Target, a hemerythrin HHE cation binding domain-containing protein from Rhodanobacteraceae: MSETIFEALRESHATQRSLVRKLQRSEPGPHRVELFTALRIELAAHEAAEERYLYVPMLMDDRGLHSSRDALADHHKMDDLIEEMQTRNHAGRSWTANLAKLSEELHDHLREEEKIFFQLAGKILTAPQKTGLAKKYRKDFAAHEKRLRAE

Starting binder, a nanobody: QVQLQESGGGTVQPGGSLKLSCSAAPELFSRLFGMGWFRQAPGQEREFVAGIGWFLNTPYYADSVKGRFTISRDNAMNAVYLQMNSVKAEDTAVYYCAATRELVSTFRRSDFAYWGQGTQVTVSS

Modelled complex:
């Protein structure tokens, strides 16, 4: 009962950072396809659950409105890059350039979120909200991940 | 609590066949990026035998078993199998099922966080 939404989100952030770094060091081939697939699924499940169980509550408070809109815009930007990168060979100059761009966007987004948005959310959300939202996030994340892995 | 459970071990004659099974707890299986088999002979380090990647089902084999062993995955049963054919005396070992939630290009022992209890395979004439 002690896990907060921030601890749950940081676990996914660590996974995302790890996958992106491995992906940047990978060579074209089956392993790269699997790394990119894992990142796509992690990001999609994370974004969906995070938007519902952190961003939505924050949008309901005037203090959280601006940061929540910026975070949503970041998610859309990364989604667009991911979509463009779903090519057959995961290789070439264009693909590699988009990967570098995605890595930069992801690291900047996670850093700003952890340093600024989480601090703000910590002031706005109550202790029961922080733990309750963690449970909802975990359930929603797992459902999304399971669905996406089956595709 | 039991996360991975091996079965199918036993005694087999040289040149014979044996099939090992490993079932994973459903909540673990749904989150994996890989499963595989390691083995350990007395006085030796655990060594990689075979592994299977999650999204493309790409099989990987140690050189010593290539062409003789086949790994497969059954998502309905939350399981992986190791079909051991043309077994040799050097295949005698405890076989461990292993699983990882990390996507790796090599199958080193340190890349796996989940381990079964092991099942003995003895090849004897």
């Amino acid at each position: 009962m002690s896990e907060t939404i921030f601890e749950a989100l940081r676990e996914s952030h660590a996974t995302q950072r790890s996958l992106v770094r491995k992906l940047q060091r990978s060579e074209p081939g089956p392993h790269r396809v699997e790394l990119f697939t894992a990142l796509r699924i992690e990001l999609a499940a994370h974004e969906a659950a995070e938007e519902r169980y952190l961003y939505v509550p924050m949008l309901m408070d005037d203090r959280g409105l601006h940061s929540s809109r910026d975070a949503l815009a970041d998610h859309h930007k990364m989604d667009d890059l991911i979509e463009e990168m779903q090519t057959r060979n995961h290789a070439g100059r264009s693909w590699t350039a988009n990967l570098a761009k995605l890595s930069e966007e992801l690291h900047d987004h996670l850093r700003e979120e952890e340093k600024i948005f989480f601090q703000l959310a910590g002031k706005i959300l109550t202790a029961p909200q922080k733990t309750g939202l963690a449970k909802k996030y975990r359930k929603d994340f797992a459902a999304h991940e399971k669905r996406l892995r089956a595709e | 609590q039991v996360q991975l459970q091996e079965s199918g071990g036993g005694t087999v004659q040289p040149g014979g066949s044996l099939k090992l099974s490993c079932s994973a707890a459903p909540e673990l299986f749904s989150r994996l990026f890989g499963m595989g088999w390691f083995r350990q002979a007395p006085g030796q380090e655990r060594e990689f035998v075979a592994g299977i990647g999650w999204f493309l089902n790409t099989p990987y084999y140690a050189d010593s078993v290539k062409g003789r062993f086949t790994i497969s995955r059954d998502n309905a049963m939350n399981a992986v199998y190791l079909q051991m054919n043309s077994v040799k005396a050097e295949d005698t070992a405890v076989y461990y099922c292993a699983a990882t939630r990390e996507l790796v290009s090599t199958f080193r022992r340190s890349d796996f966080a989940y381990w079964g209890q092991g099942t003995q395979v003895t090849v004897s004439s």

The site lies on the target's helices, taking in stretches from E11 to K22 and from P30 to E42, along with E145 and R149. Residues are numbered sequentially along each chain, without an antibody numbering scheme. Every structure and outcome here is computed, and none has been measured. Each candidate is built from, and compared with, the parent sequence, meaning the best design so far.

The first candidate combines S30D in CDR1, L56N in CDR2 and S105Y in CDR3. The starting nanobody has no reliable placement on the target, so the old residues have no known partners. The candidate scores below the parent sequence. It finds no dependable pose either, leaving no contacts to explain the result.

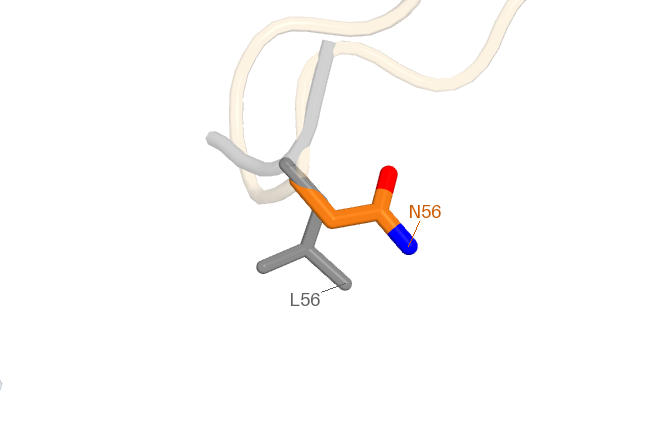
L56N, with the old binder laid onto the new pose and no target residue near enough to draw; close-ups show old side chains in gray, new ones in orange and target residues in blue. Here and below, any dashes link polar atoms that lie close in one sampled model; the description keeps to bonds found in a majority of the models.

F33Y adds a hydroxyl to a CDR1 ring whose partners are likewise unknown. This mutation is predicted to be advantageous and enters the parent sequence. The nanobody now settles into a defined pose, with Y33 against the target's A38. Tyrosine may suit a partly exposed position by keeping the ring's packing surface while offering a polar tip to water.

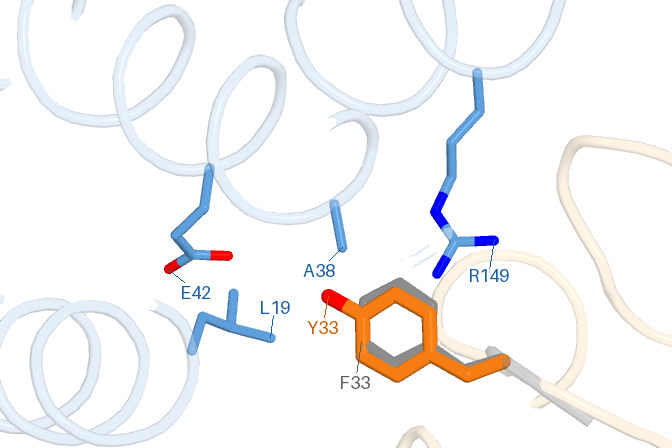
F33Y with the target's L19, A38, E42 and R149.

Next come F55I, S105D and S110E. In CDR2, F55 lies against the target's E34, T37, A38 and I41, and its backbone hydrogen bonds to E34. In CDR3, S105 rests on the target's H31, while S110 has no lasting partner. The combination is predicted to destabilize the complex severely. The pose becomes uncertain, perhaps because a broad hydrophobic contact shrinks just as two negative charges arrive.

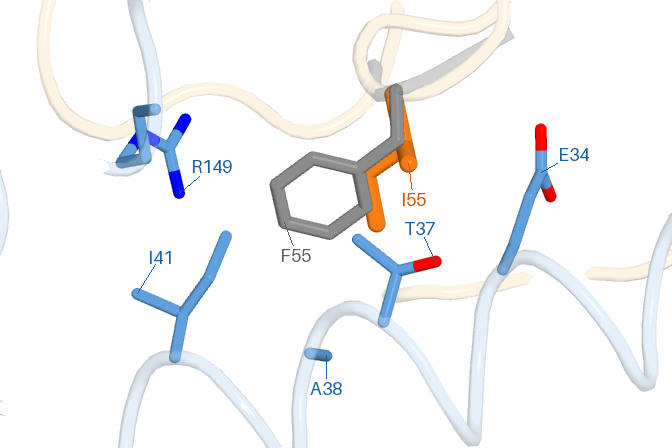
F55I with the target's E34, T37, A38, I41 and R149.

F55I alone tests the same replacement of the ring that covers the target's helix from E34 to I41. It underperforms in silico, again without a reliable pose. In this setting, the smaller, branched isoleucine apparently cannot stand in for the ring. The drop is milder than before, suggesting that one or both acidic mutations added to that loss.

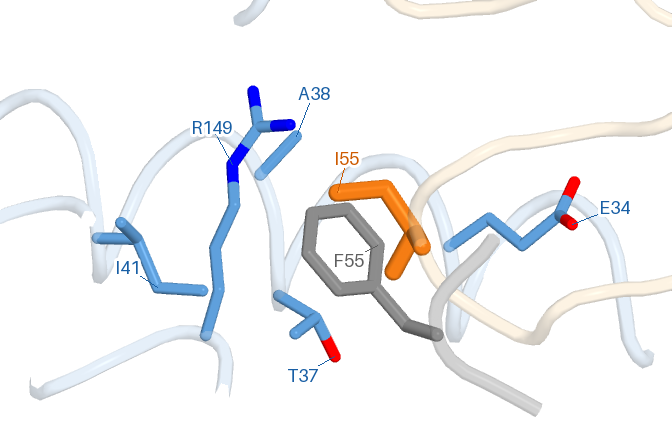
F55I on its own, beside the target's E34, T37, A38, I41 and R149.

Another candidate places F55I between W54L and T58V. On either side of the F55 contact, W54 only grazes the target's E34 and R149, and T58 grazes its P30 and E34. The trio scores far above the parent sequence, and all three mutations are kept.

I55 retains the backbone bond to E34 and packs against the target's E34, T37, A38 and R149. V58 now rests on P30 and E34, while L54 only brushes E34. The binder's L56 shifts from the target's P30 to T37, its Y60 hydrogen bonds to H31, and its R101 forms a salt bridge with E11, although its S30 loses a backbone bond to R149. Removing the bulky tryptophan and making position 58 nonpolar may let the loop reseat. Neither change is isolated, but the value of isoleucine evidently depends on its neighbors.

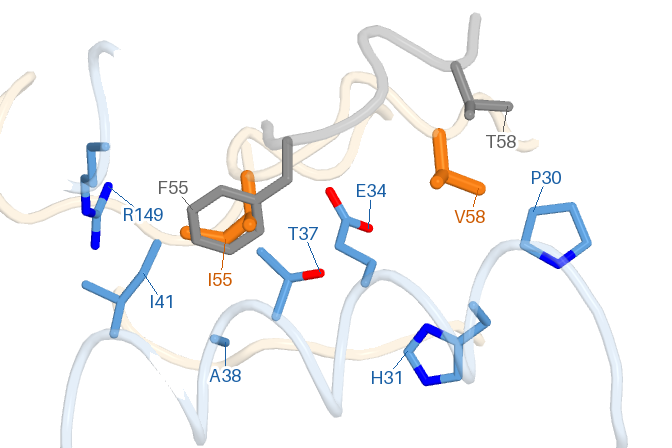
F55I and T58V with the target's P30, H31, E34, T37, A38, I41 and R149.

F29D, G53F and Y60F follow. F29 has no stable contact, G53 sits at the edge of the target's E34, and Y60 hydrogen bonds to its H31. This candidate is much less likely to bind, by the model, and has no dependable pose. Phenylalanine at 60 lacks the bonding hydroxyl, and a ring in place of G53 could crowd the loop, though the effects cannot be separated.

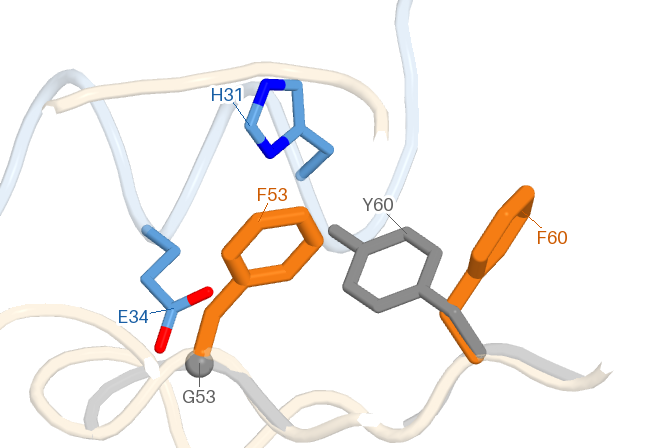
Y60F and G53F near the target's H31 and E34, with the variant laid onto the earlier design's pose.

L54K puts a positive charge where leucine lightly touches the target's acidic E34. The mutation is predicted to be highly damaging. No salt bridge can be identified, because the pose itself is no longer reliable. Leucine may support the loop's shape, or lysine may sit poorly near the target's R149.

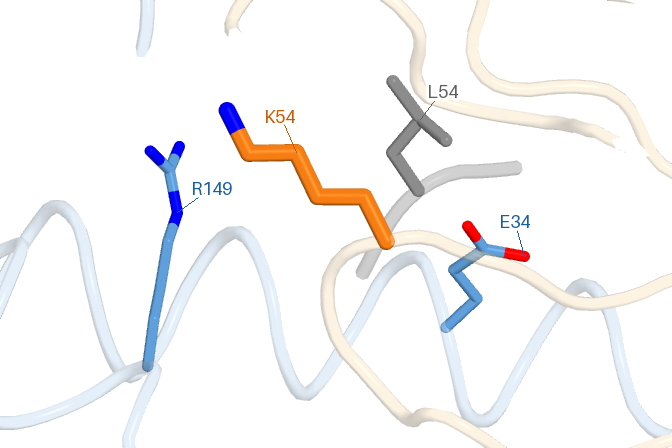
L54K with the target's E34 and R149.

S30R, L56N, V58I and Y60D are tried together. S30 skims the target's R149, and L56 packs against its V33, E34 and T37 with a backbone bond to E34. V58 covers the target's P30 and E34, and Y60 bonds to its H31. The candidate scores far below the parent sequence.

R30 reaches the target's A142 and K146 and makes a backbone bond to R149, while the binder's R31 pairs with E11. However, these arginines also approach like charges, the target's K146 and R138 respectively. N56 keeps only E34, with a hydrogen bond and packing, I58 and D60 make no steady contact, and I55 loses its E34 bond and R149 packing. The weakened CDR2 contact and the repulsion probably outweigh the gains.

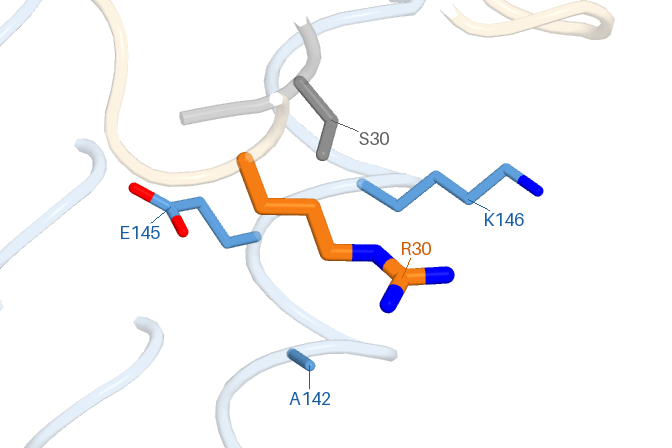
S30R with the target's A142, E145 and K146.

I55H replaces the residue that packs against the target's E34, T37, A38 and R149. It is predicted to destabilize the complex strongly, and no reliable pose remains. Since phenylalanine and isoleucine have each worked here in a suitable loop, histidine's polarity is a plausible cause.

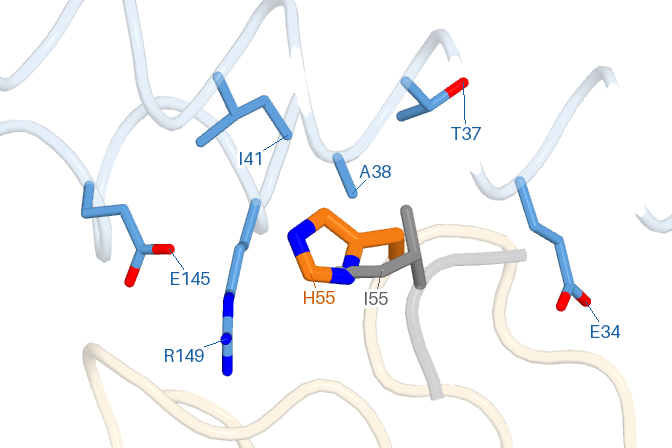
I55H with the target's E34, T37, A38, I41, E145 and R149.

In CDR3, V104L and S105E change a valine that brushes the target's K22 and H31 and a serine that rests on H31. The pair underperforms in silico. E105 still meets H31, and the binder's R31 gains a salt bridge to E11, but L104 has no steady partner. In CDR2, I55 and L56 lose their backbone bonds to the target's E34, and V58 leaves P30. These more distant losses may account for the result.

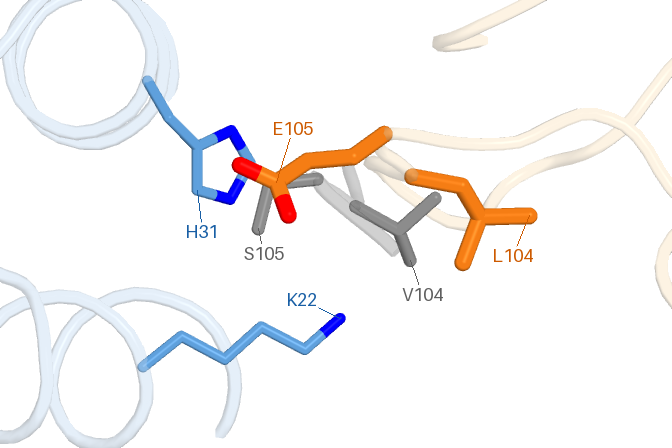
S105E and V104L with the target's K22 and H31.

L54S and R101Y alter the leucine at the fringe of the target's E34 and the arginine paired with its E11. Together they are predicted to be very damaging, and the placement becomes uncertain. Tyrosine cannot form the salt bridge, and serine, like lysine before it, puts a polar group at 54. Either could be responsible.

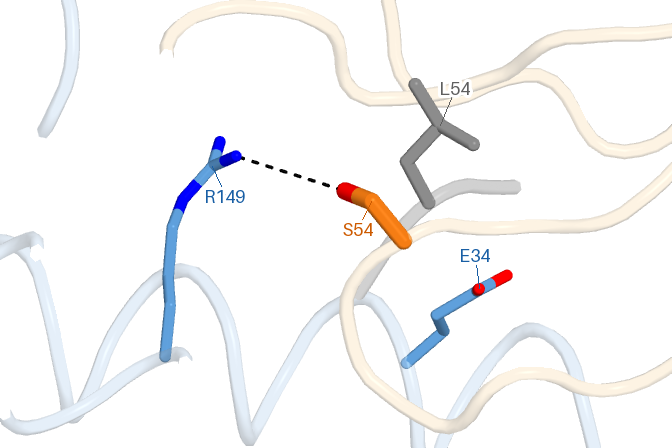
L54S with the target's E34 and R149.

The next pair is N57G and S105D, where N57 makes only glancing contact with the target's E34 and S105 lies on its H31. This candidate is more likely to bind, by the model, and becomes the parent sequence. G57 adds a backbone hydrogen bond to E34, and D105 stays against H31. Glycine's flexibility may let the loop turn its backbone toward the glutamate, while aspartate could complement the histidine. Their shares are unknown, though S105D, earlier part of a losing set, is acceptable here.

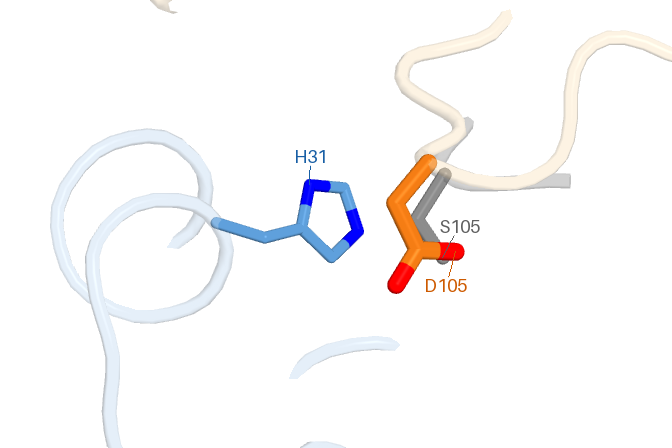
S105D with the target's H31.

T106K changes a CDR3 residue with no persistent target contact. It scores below the parent sequence. K106 finds no partner either. The binder's S30 and L103 gain backbone bonds to the target's R149 and K22 respectively, but I55 loses its bond to E34, and V58 leaves P30 and E34. The cost seems to arise indirectly, in CDR2.

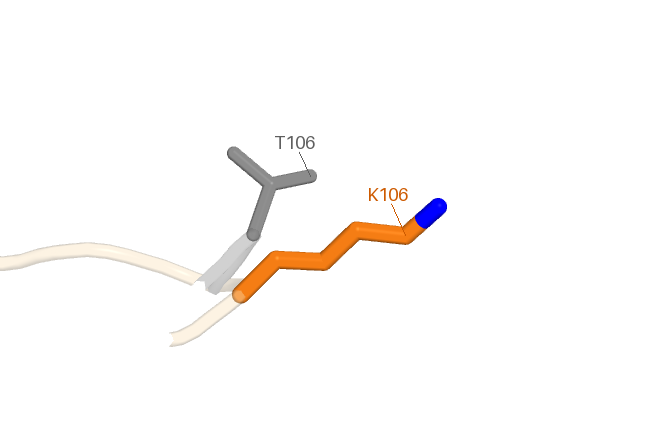
T106K, with no target residue near enough to draw.

S30N, G53D and L103G span all three loops. S30 skims the target's E145 and R149, G53 borders its E34, and L103 packs against its L19, E34 and L35. The candidate underperforms badly in silico and has no reliable pose. Glycine removes a hydrophobic anchor, and aspartate brings a like charge toward E34, so either may contribute.

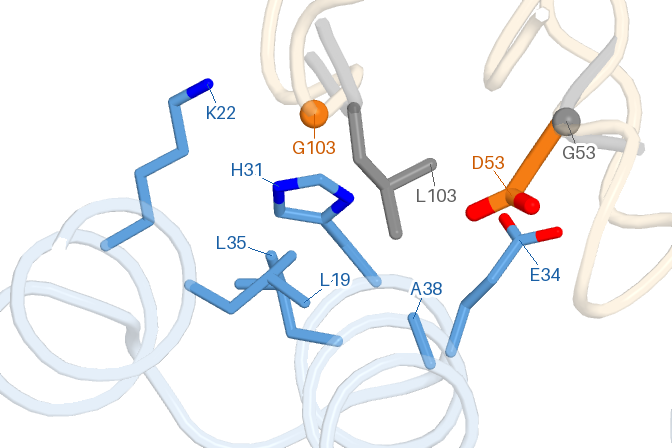
L103G and G53D with the target's L19, K22, H31, E34, L35 and A38, the variant laid onto the earlier design's pose.

F29G, G34S, V104L and F112L all involve residues with little target contact. F29 brushes the target's R149 and V104 its H31, while the binder's G34 and F112 have no steady partners. The set is predicted to stabilize the complex and is carried forward. The new residues touch the target as little as the old ones, but L103 gains a backbone bond to the target's K22. An adjustment of loop shape is possible, though the contacts do not fully explain the gain.

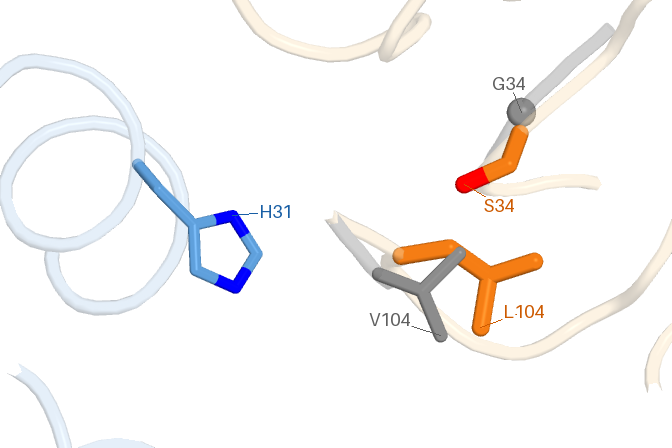
V104L and G34S with the target's H31.

That candidate is the best overall, scoring far above the start with a confidently predicted interface. It carries F29G, F33Y, G34S, W54L, F55I, N57G, T58V, V104L, S105D and F112L.

Final sequence: QVQLQESGGGTVQPGGSLKLSCSAAPELGSRLYSMGWFRQAPGQEREFVAGIGLILGVPYYADSVKGRFTISRDNAMNAVYLQMNSVKAEDTAVYYCAATRELLDTFRRSDLAYWGQGTQVTVSS

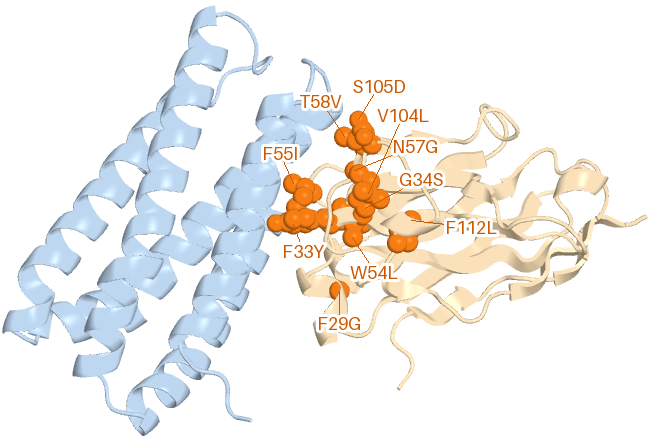
The final complex, with the target in pale blue, the binder in pale orange and side chains that differ from the start as orange spheres.

Above all, the predictions favor a CDR2 loop fitted around the target's E34. The backbones of I55, L56 and G57 hydrogen bond to this glutamate, while nonpolar side chains at 55, 56 and 58 cover the target's P30, V33, T37 and A38. Leucine at 54 and glycine at 53 appear to support that arrangement.

Around this core, the model favors tyrosine at binder position 33, which ends up against the target's T15, L19 and R149, with the backbone of neighboring L32 bonding to R149. A hydrophobic L103 packs on the target's E34 and L35 and bonds through its backbone to K22, and D105 rests on H31. Complementary charges complete the interface, with the binder's R31 and R101 pairing with E11 and its E102 with K22.

The predictions argue against polar side chains at binder positions 54 and 55 and, less certainly because they were tested in groups, against bulk or negative charge at 53, extra positive charge near the target's K146, and removal of the R101 or L103 side chains. Above all else to avoid is disturbing CDR2's hold on E34, since every candidate that gains contacts elsewhere while losing backbone bonds there is predicted to fare worse.